A phenylalanine on a strand of PriB, a bacterial replication restart protein, offers an aromatic surface in the middle of an arginine-rich site. The binder here is a nanobody, numbered sequentially along the chain rather than by an antibody scheme. Every structure and binding verdict below comes from computation, with no experiment behind it.

PriB target: MTTNNLVLSGTITRSRRFKSPAGIAHSVIMLEHKSQRYEADMLRNVYVQIQVILSGPRFESVADNLKAGVEVQVQGFMTLQQGRNGQNRLVIHAENVELKT

Starting nanobody: EVQLVESGGGVVQPGGSLRLSCAASGFTLDDYNMYWYRQAAGIERELIAAIIIFLDNYYVDSVKGRFTISRDNSENTMYLQMNSLRAEDTGLYYCARDKSEDYYEPKPENLIWGQGTLVTVSS

Folding the sequences together gives this model.
């Protein structure tokens, strides 16, 4: 048994939509997260930029709201997207999204 | 200005190999879905392979296992490695990019096209 489940909130800095050749709708957003955390009694600044893909019809009702400047919380799993020239990107595949308007 | 320039076409015997190149300028390949189409005489262009951001590469059934799509971001160039070529692979090969970053379907009217490179497979 393995676990791959991540929850991250942040501000959308870029979004786009497309349909794959299979006809499935996708939204891709860049999520920017800034926070501070204590680690080993030291205050750390945390900064993350990560892409999130939201796939399939269950996200179509929210897709129009996934615009730059909007705050969201995503829940999903992470995977490396296999790179086309040997580079990989870490991507969150969303299972849920919540607008924090 | 967005430009796509195909090269690497030629005449090859059945069973041979070719590698096509699609040199891109005016944009970064890594940010866009990219496509290879081919067109045989008298037939509409056929989508044969695609690099789709954050998803697996797409191949039409007739080329699966024989063709490999790839990109090299340092050269801003997409490739199509074609192995085990057959006579029915003869045609004009086009690379293409999505017209828009917002919303699109991978139909010919929604794409920006190169000029094409001719592949002839004959004995």
């Amino acid at each position: 048994m393995t676990t791959n489940n991540l929850v991250l909130s942040g501000t959308i800095t870029r979004s786009r939509r497309f349909k794959s050749p299979a006809g499935i709708a996708h939204s891709v957003i860049m999520l920017e997260h800034k926070s501070q955390r204590y680690e080993a009694d030291m205050l750390r600044n945390v900064y993350v930029q990560i892409q999130v893909i939201l796939s399939g019809p269950r996200f179509e009702s929210v897709a129009d709201n996934l615009k730059a400047g909007v705050e969201v919380q995503v829940q999903g799993f992470m995977t490396l997207q296999q790179g086309r020239n040997g580079q990989n990107r870490l991507v969150i595949h969303a299972e849920n999204v919540e607008l924090k308007t | 200005e967005v430009q796509l320039v195909e090269s690497g076409g030629g005449v090859v015997q059945p069973g041979g190999s070719l590698r096509l190149s699609c040199a891109a300028s005016g944009f970064t390949l890594d940010d866009y879905n990219m496509y290879w189409y081919r067109q045989a005489a008298g037939i509409e262009r056929e989508l044969i392979a695609a690099i789709i951001i954050f998803l697996d590469n797409y191949y039409v059934d007739s080329v699966k296992g024989r063709f490999t799509i790839s990109r090299d971001n340092s050269e801003n160039t997409m490739y199509l490695q074609m192995n085990s070529l057959r006579a029915e692979d003869t045609g004009l090969y086009y690379c293409a990019r999505d017209k828009s970053e917002d919303y699109y379907e991978p139909k010919p009217e929604n794409l920006i096209w190169g000029q094409g490179t001719l592949v002839t497979v004959s004995s």

That phenylalanine is PriB Phe18, initially covered by the binder's Ile52, Ile53 and Tyr104. Nearby, binder Phe54 rests on a patch formed by PriB Val28, Gln51, Ile53, Gln81, Arg89 and Val91. Note that both chains have an Ile53. All mutations are in the binder, and each round is compared with the template, meaning the best design so far.

## Round 1: Position 104

Tyr104→Gln in CDR3 leaves predicted affinity about the same. Packing against PriB Phe18 is lost, but the backbone hydrogen bond to PriB Lys19, which needs no particular side chain, survives. The ring seems dispensable, though the template stays as it is.

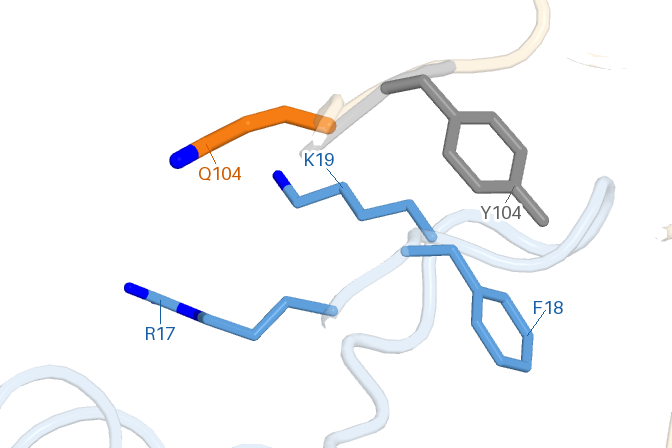
Tyr104→Gln beside PriB Arg17, Phe18 and Lys19, with the old side chain gray, the new one orange and target residues blue. Dashes in these pictures mark polar contacts in a single prediction; the text counts only contacts that most of the models share.

## Round 2: The CDR2 tip

With Phe54→Ser, Leu55→Phe, Asn57→Asp and Tyr104→Val, the nanobody is predicted to bind worse and cannot be placed reliably. In the template, Phe54 covers the target's Val28 patch while Leu55 lies against PriB His26 and Ile53. A small polar serine may leave that surface uncovered, but the mutations cannot be judged separately.

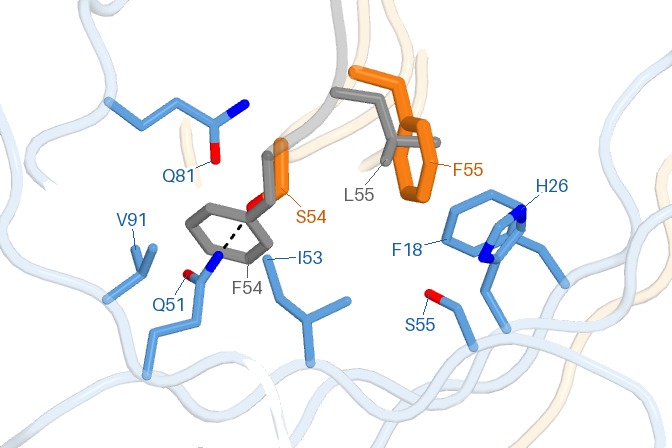
Phe54→Ser and Leu55→Phe near PriB His26, Gln51, Ile53 and Val91.

## Round 3: A ring in CDR1

Asn33→Phe alone is predicted to be harmful. The asparagine only grazes PriB Phe18, and the variant has no dependable pose. A bulky ring may not fit there, though the contacts do not establish this.

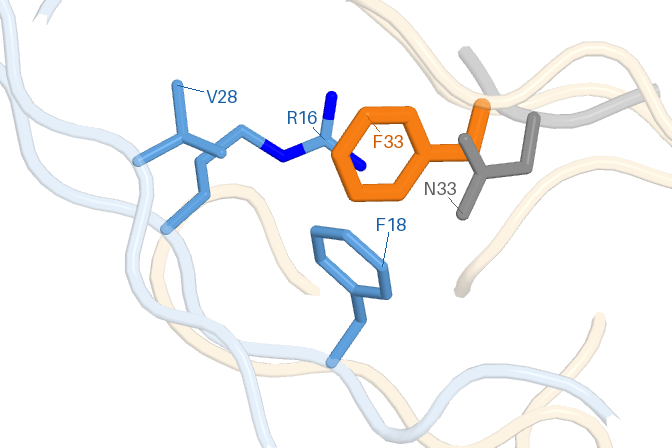
Asn33→Phe with PriB Arg16, Phe18 and Val28.

## Round 4: Smaller side chains

Asn33→Ser, Ile51→Ala and Tyr103→Asn together underperform in silico, leaving the binding geometry uncertain. The template's Tyr103 lies against PriB Arg17 and hydrogen-bonds to Lys19, whereas the other two residues merely brush PriB Phe18 and Arg84. Losing the tyrosine is one plausible cost.

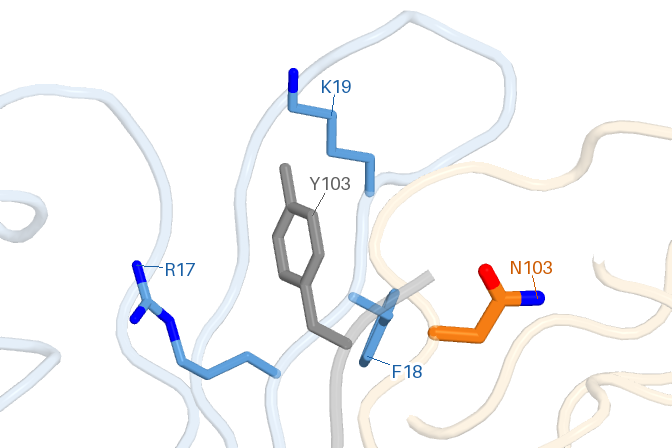
Tyr103→Asn near PriB Arg17, Phe18 and Lys19, with the variant laid onto the template's pose.

## Round 5: Positions 52, 56 and 104

Ile52→Phe, Asp56→Lys and Tyr104→Asp give lower predicted affinity and no trustworthy complex. Binder Ile52 and Tyr104 both contact PriB Phe18 in the template, so added bulk or charge could disturb that packing. Asp56 has no steady partner, but lysine there may be unwelcome near so many target arginines.

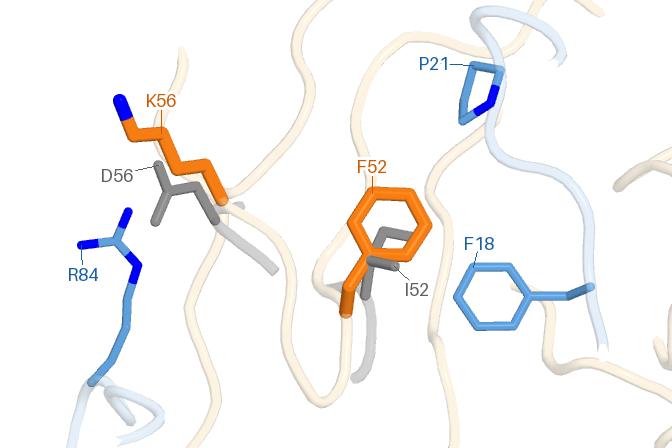
Ile52→Phe and Asp56→Lys with PriB Phe18, Pro21 and Arg84.

## Round 6: Moving the acids

The modelled interface deteriorates with Asp30→Leu, Asp31→Gln, Asn57→Glu and Pro106→Asp. The template's Asp30 and Asp31 form backbone hydrogen bonds with PriB Arg89 and Arg16, respectively. Their negative charge probably suits those surroundings, although the variant's pose is too uncertain to show what is lost.

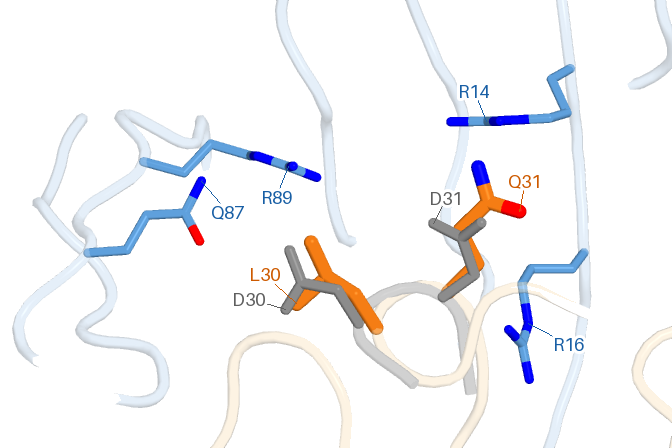
Asp30→Leu and Asp31→Gln near PriB Arg14, Arg16 and Arg89.

## Round 7: Across CDR1 and CDR2

The combination of Asp31→Thr, Asn33→Asp, Leu55→Ile and Tyr58→Ala is predicted to bind worse. No clear pose emerges. Alanine cannot reproduce the packing of binder Tyr58 on PriB Pro21, and the residues facing PriB Arg16, Phe18 and His26 change too, so several causes are possible.

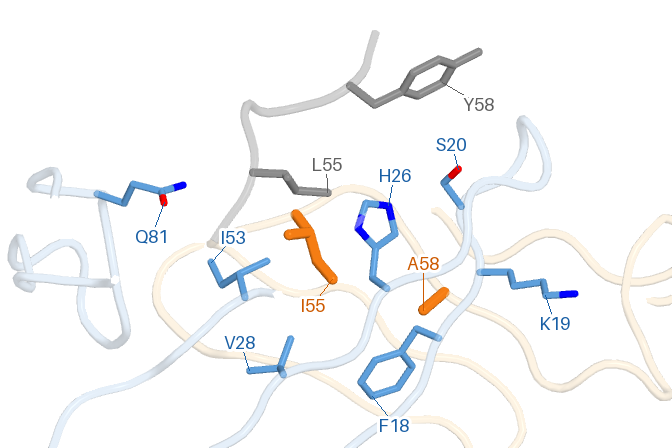
Leu55→Ile and Tyr58→Ala with PriB Phe18, Ser20, His26 and Ile53.

## Round 8: Positions 32, 101 and 103

Tyr32→Thr, Glu101→Asp and Tyr103→Trp are predicted to be harmless, with no clear gain. The shorter acid loses the salt bridge to PriB Arg14, and tryptophan trades contacts with PriB Arg17 and Lys19 for a glancing touch on Arg16. Those interactions appear optional, which weakens the tyrosine explanation in round 4. The starting design remains the template.

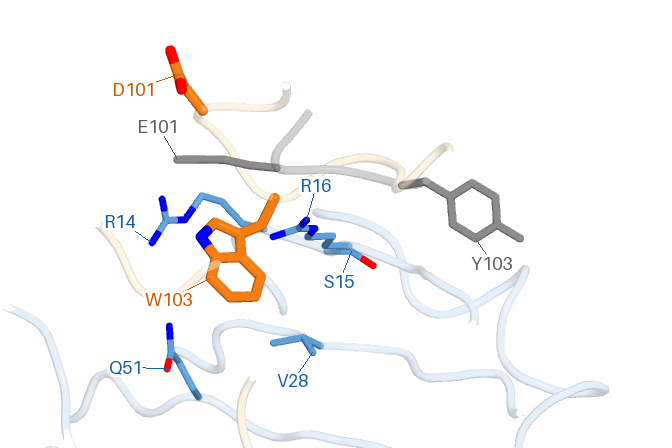
Tyr103→Trp and Glu101→Asp near PriB Arg14, Ser15 and Arg16, with the old binder laid onto the new pose.

## Round 9: Across CDR2 and CDR3

Predicted affinity is higher with Phe54→Leu, Asn57→Pro, Asp102→Glu and Tyr104→Gln, and all four enter the template. Leu54 keeps the packing on PriB Val28, Gln51, Ile53 and Val91 while giving up Gln81 and Arg89. Glu102 gains a backbone-to-backbone hydrogen bond with PriB Arg17, and Pro57 makes no steady contact. Since Gln104 alone is neutral in round 1, the gain probably involves the other mutations.

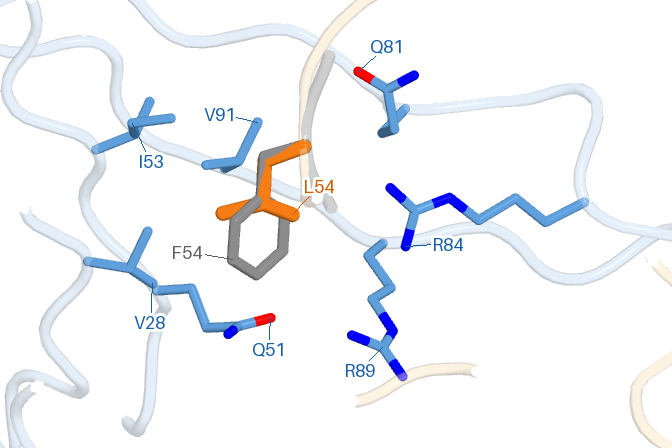
Phe54→Leu against PriB Val28, Gln51, Ile53 and Val91.

## Round 10: Arginine and tryptophan

Asn33→Arg, Leu54→Trp, Leu55→Ile and Gln104→Tyr send predicted affinity far lower, with no reliable placement. The template's Asn33 now rests against PriB Phe18, so arginine would bring bulk and positive charge to an already basic site. Tryptophan may also be too large for the patch under Leu54.

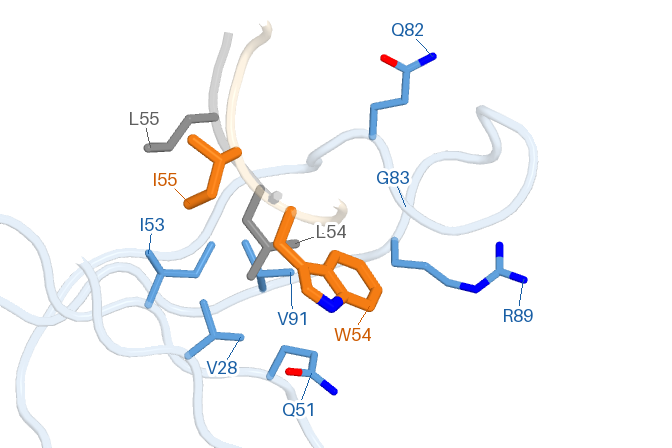
Leu54→Trp and Leu55→Ile near PriB Val28, Gln51, Ile53 and Val91.

## Round 11: Position 55

On its own, Leu55→Thr underperforms in silico. Leucine packs against PriB His26 and Ile53, and the shorter, more polar threonine probably cannot cover them as well. The variant has no settled pose to confirm this.

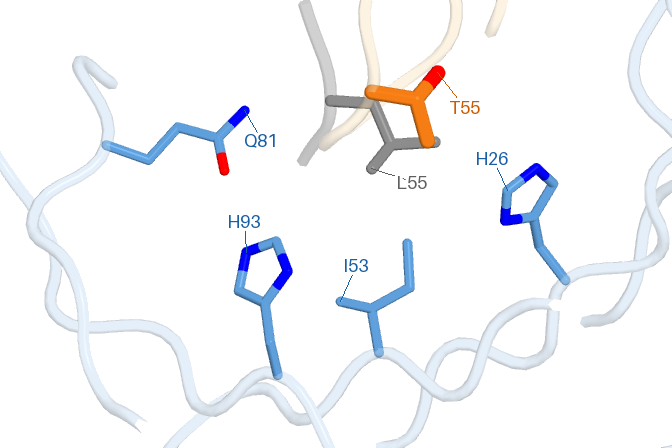
Leu55→Thr beside PriB His26, Ile53, Gln81 and His93.

## Round 12: Added aromatics

A variant carrying Ile53→Trp, Glu102→Tyr and Glu105→Tyr is predicted to bind far worse. Its geometry is unresolved, but tryptophan could crowd PriB Arg16 and Phe18, where the binder's isoleucine sits. Two acids also disappear, including Glu105, the salt-bridge partner of PriB Lys19.

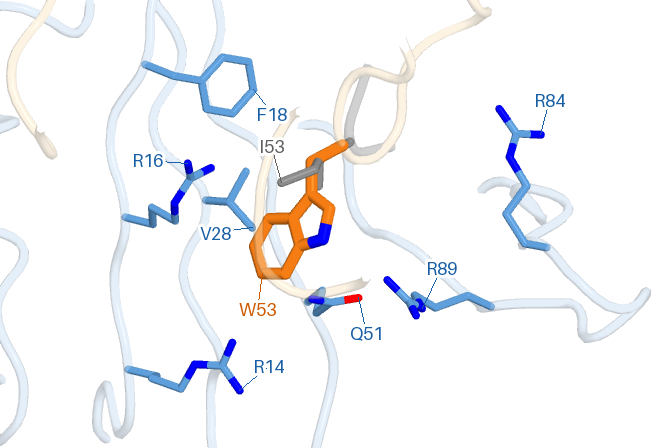
Binder Ile53→Trp with PriB Arg16, Phe18 and Val28.

## Round 13: Larger side chains

Asn33→Met, Leu54→Tyr, Tyr58→Trp and Pro106→Ile are predicted to be harmful as a set. Each enlarges a residue already in contact with the target, at Phe18, the Val28 patch or Pro21. Crowding is a reasonable guess, given that no convincing complex forms.

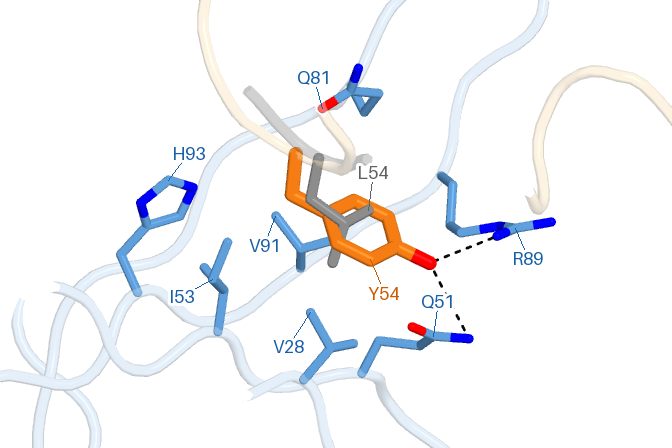
Leu54→Tyr near PriB Val28, Gln51, Ile53 and Val91.

## Round 14: The base of CDR3

Asp98→Pro improves the modelled interface and is carried forward. Neither residue contacts the target steadily, yet binder Asp31 gains a salt bridge to PriB Arg14, binder Ile53 reaches PriB Val28, and Gln104 adds a backbone hydrogen bond with PriB Arg17. Proline restricts the backbone, so it may act indirectly by shaping the loop.

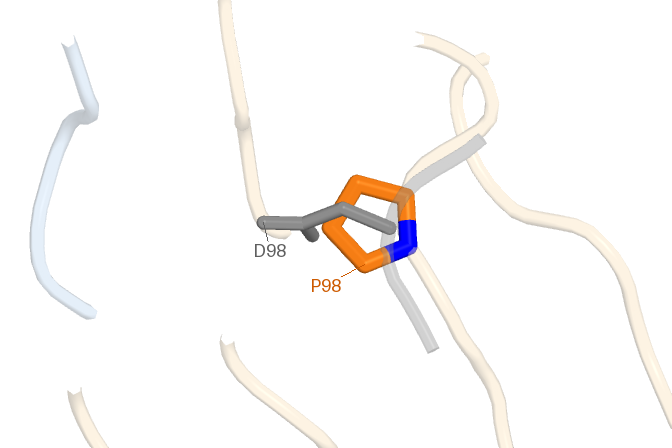
Asp98→Pro, with no target residue close enough to be drawn.

## Round 15: Positions 53, 54 and 104

With Ile53→Leu, Leu54→Phe and Gln104→Tyr, predicted affinity is lower. Leu53 only skims PriB Arg16 and Phe18 and no longer packs against Val28. Phe54 reaches PriB Arg89 and Gln81 but loses the target's Ile53, while Tyr104 keeps glutamine's contacts. Looser CDR2 packing seems the likeliest cause.

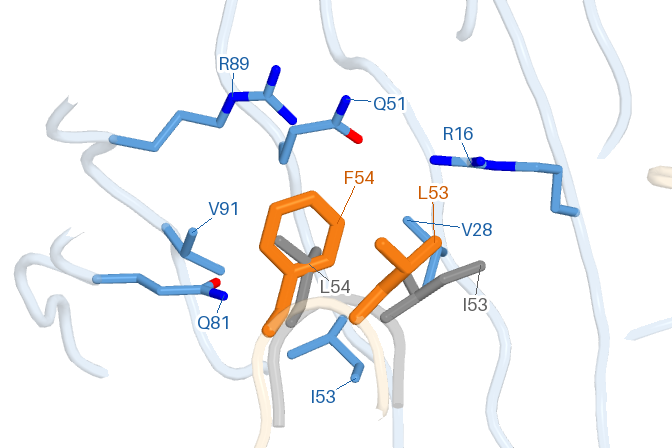
Leu54→Phe and Ile53→Leu with PriB Arg16, Val28, Ile53 and Arg89.

## Round 16: Isoleucine to leucine

Ile52→Leu with Ile53→Leu outperforms the template in silico and replaces it. Leu52 keeps PriB Pro21 but loses Phe18, and Leu53 keeps PriB Arg16 and Phe18 but loses Val28, so the contacts do not explain the gain. Leu53 also appears in round 15, suggesting that its neighbours matter.

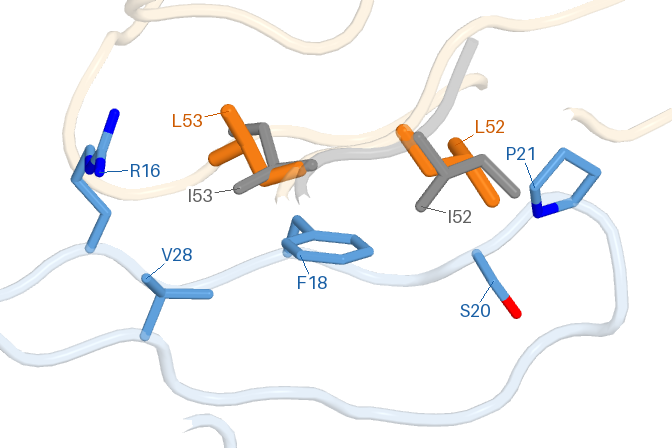
Ile53→Leu and Ile52→Leu near PriB Arg16, Phe18 and Pro21.

## Round 17: Charges in CDR2

Leu53→Asp, Leu54→Lys, Asp56→Thr and Glu102→Val make the modelled interface deteriorate sharply, leaving no credible pose. The two leucines cover PriB Phe18 and the Val28 patch in the template. Burying charges against such nonpolar surfaces is usually costly and probably contributes here.

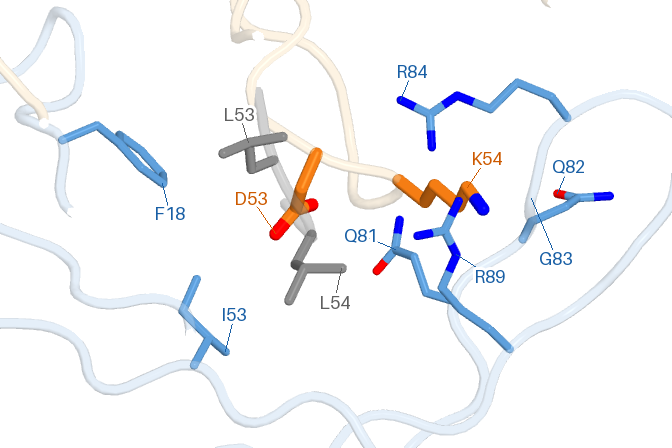
Leu54→Lys and Leu53→Asp near PriB Phe18, Ile53 and Arg89, with the variant laid onto the template's pose.

## Round 18: Along CDR3

Ser100→Asp, Glu101→Tyr and Pro106→Ser are predicted to be helpful together and join the template. Tyr101 replaces the salt bridge to PriB Arg14 with a hydrogen bond and lies against Arg16. Asp100 and Ser106 have no steady partners, and PriB Lys19 loses its contacts with binder positions 104 and 106. However, Glu102 and Tyr103 now engage PriB Lys67, and Leu52 packs against PriB Phe18, suggesting that the loops settle differently.

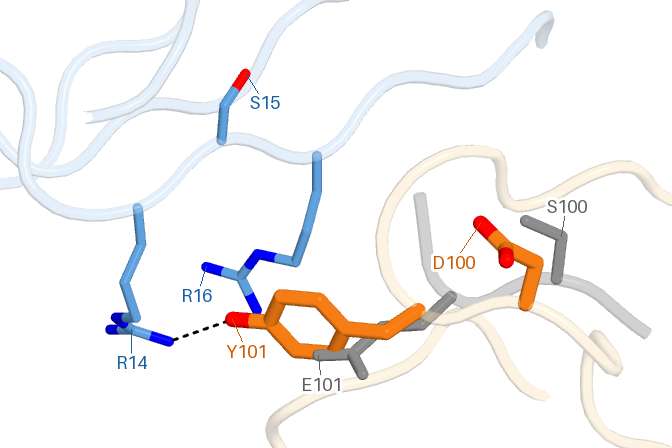
Glu101→Tyr and Ser100→Asp beside PriB Arg14, Ser15 and Arg16.

## Round 19: Position 54

After the single mutation Leu54→Gly, the nanobody is predicted to bind worse. Glycine hardly reaches the patch that leucine covers. Binder Leu47 and Leu52 also lose PriB Pro21, and Leu55 loses PriB Ile53, so this side chain appears to help seat the wider interface.

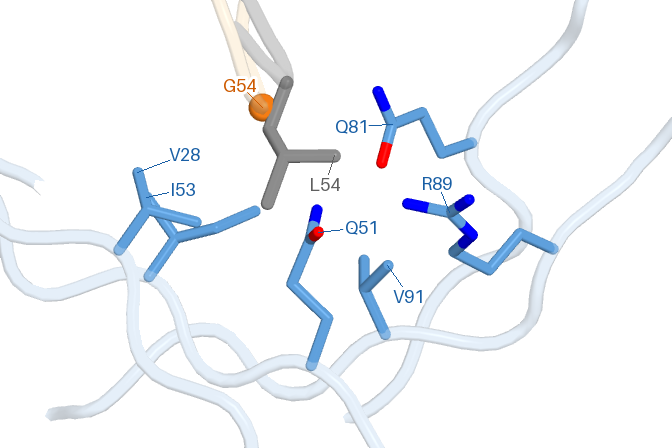
Leu54→Gly with PriB Val28, Gln51, Ile53 and Val91.

## What PriB wants from a binder

The best design is the round 18 template, which combines the mutations of rounds 9, 14, 16 and 18. It is predicted to bind far better than the start, with a confidently modelled interface.

Final nanobody: EVQLVESGGGVVQPGGSLRLSCAASGFTLDDYNMYWYRQAAGIERELIAAILLLLDPYYVDSVKGRFTISRDNSENTMYLQMNSLRAEDTGLYYCARPKDYEYQESKPENLIWGQGTLVTVSS

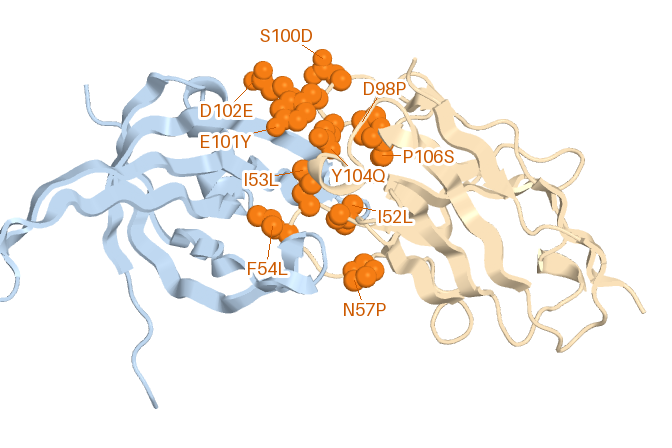
The whole final complex, with PriB pale blue, the binder pale orange and side chains that differ from the start as orange spheres.

The predictions favor medium-sized aliphatic side chains at binder positions 52 to 55, all leucine in the final design. These cover PriB Phe18, Pro21, His26 and the patch around Val28, Ile53 and Val91. Single mutations support Leu54 and Leu55 most directly. Beside them, the models favor keeping Asn33 against PriB Phe18 and, less certainly, Tyr58 against PriB Pro21.

Around that core, the favored design meets basic residues with acids and tyrosines: binder Asp30 with PriB Arg89, Asp31 and Tyr101 with PriB Arg14, and Glu102 and Tyr103 with PriB Lys67. CDR3 also pairs its backbone with PriB Arg17, apparently helped by Pro98.

The predictions argue against glycine at binder position 54, threonine at 55 and phenylalanine at 33. Charges or large aromatics at 53 and 54 also look best avoided, although that evidence comes only from combined mutations.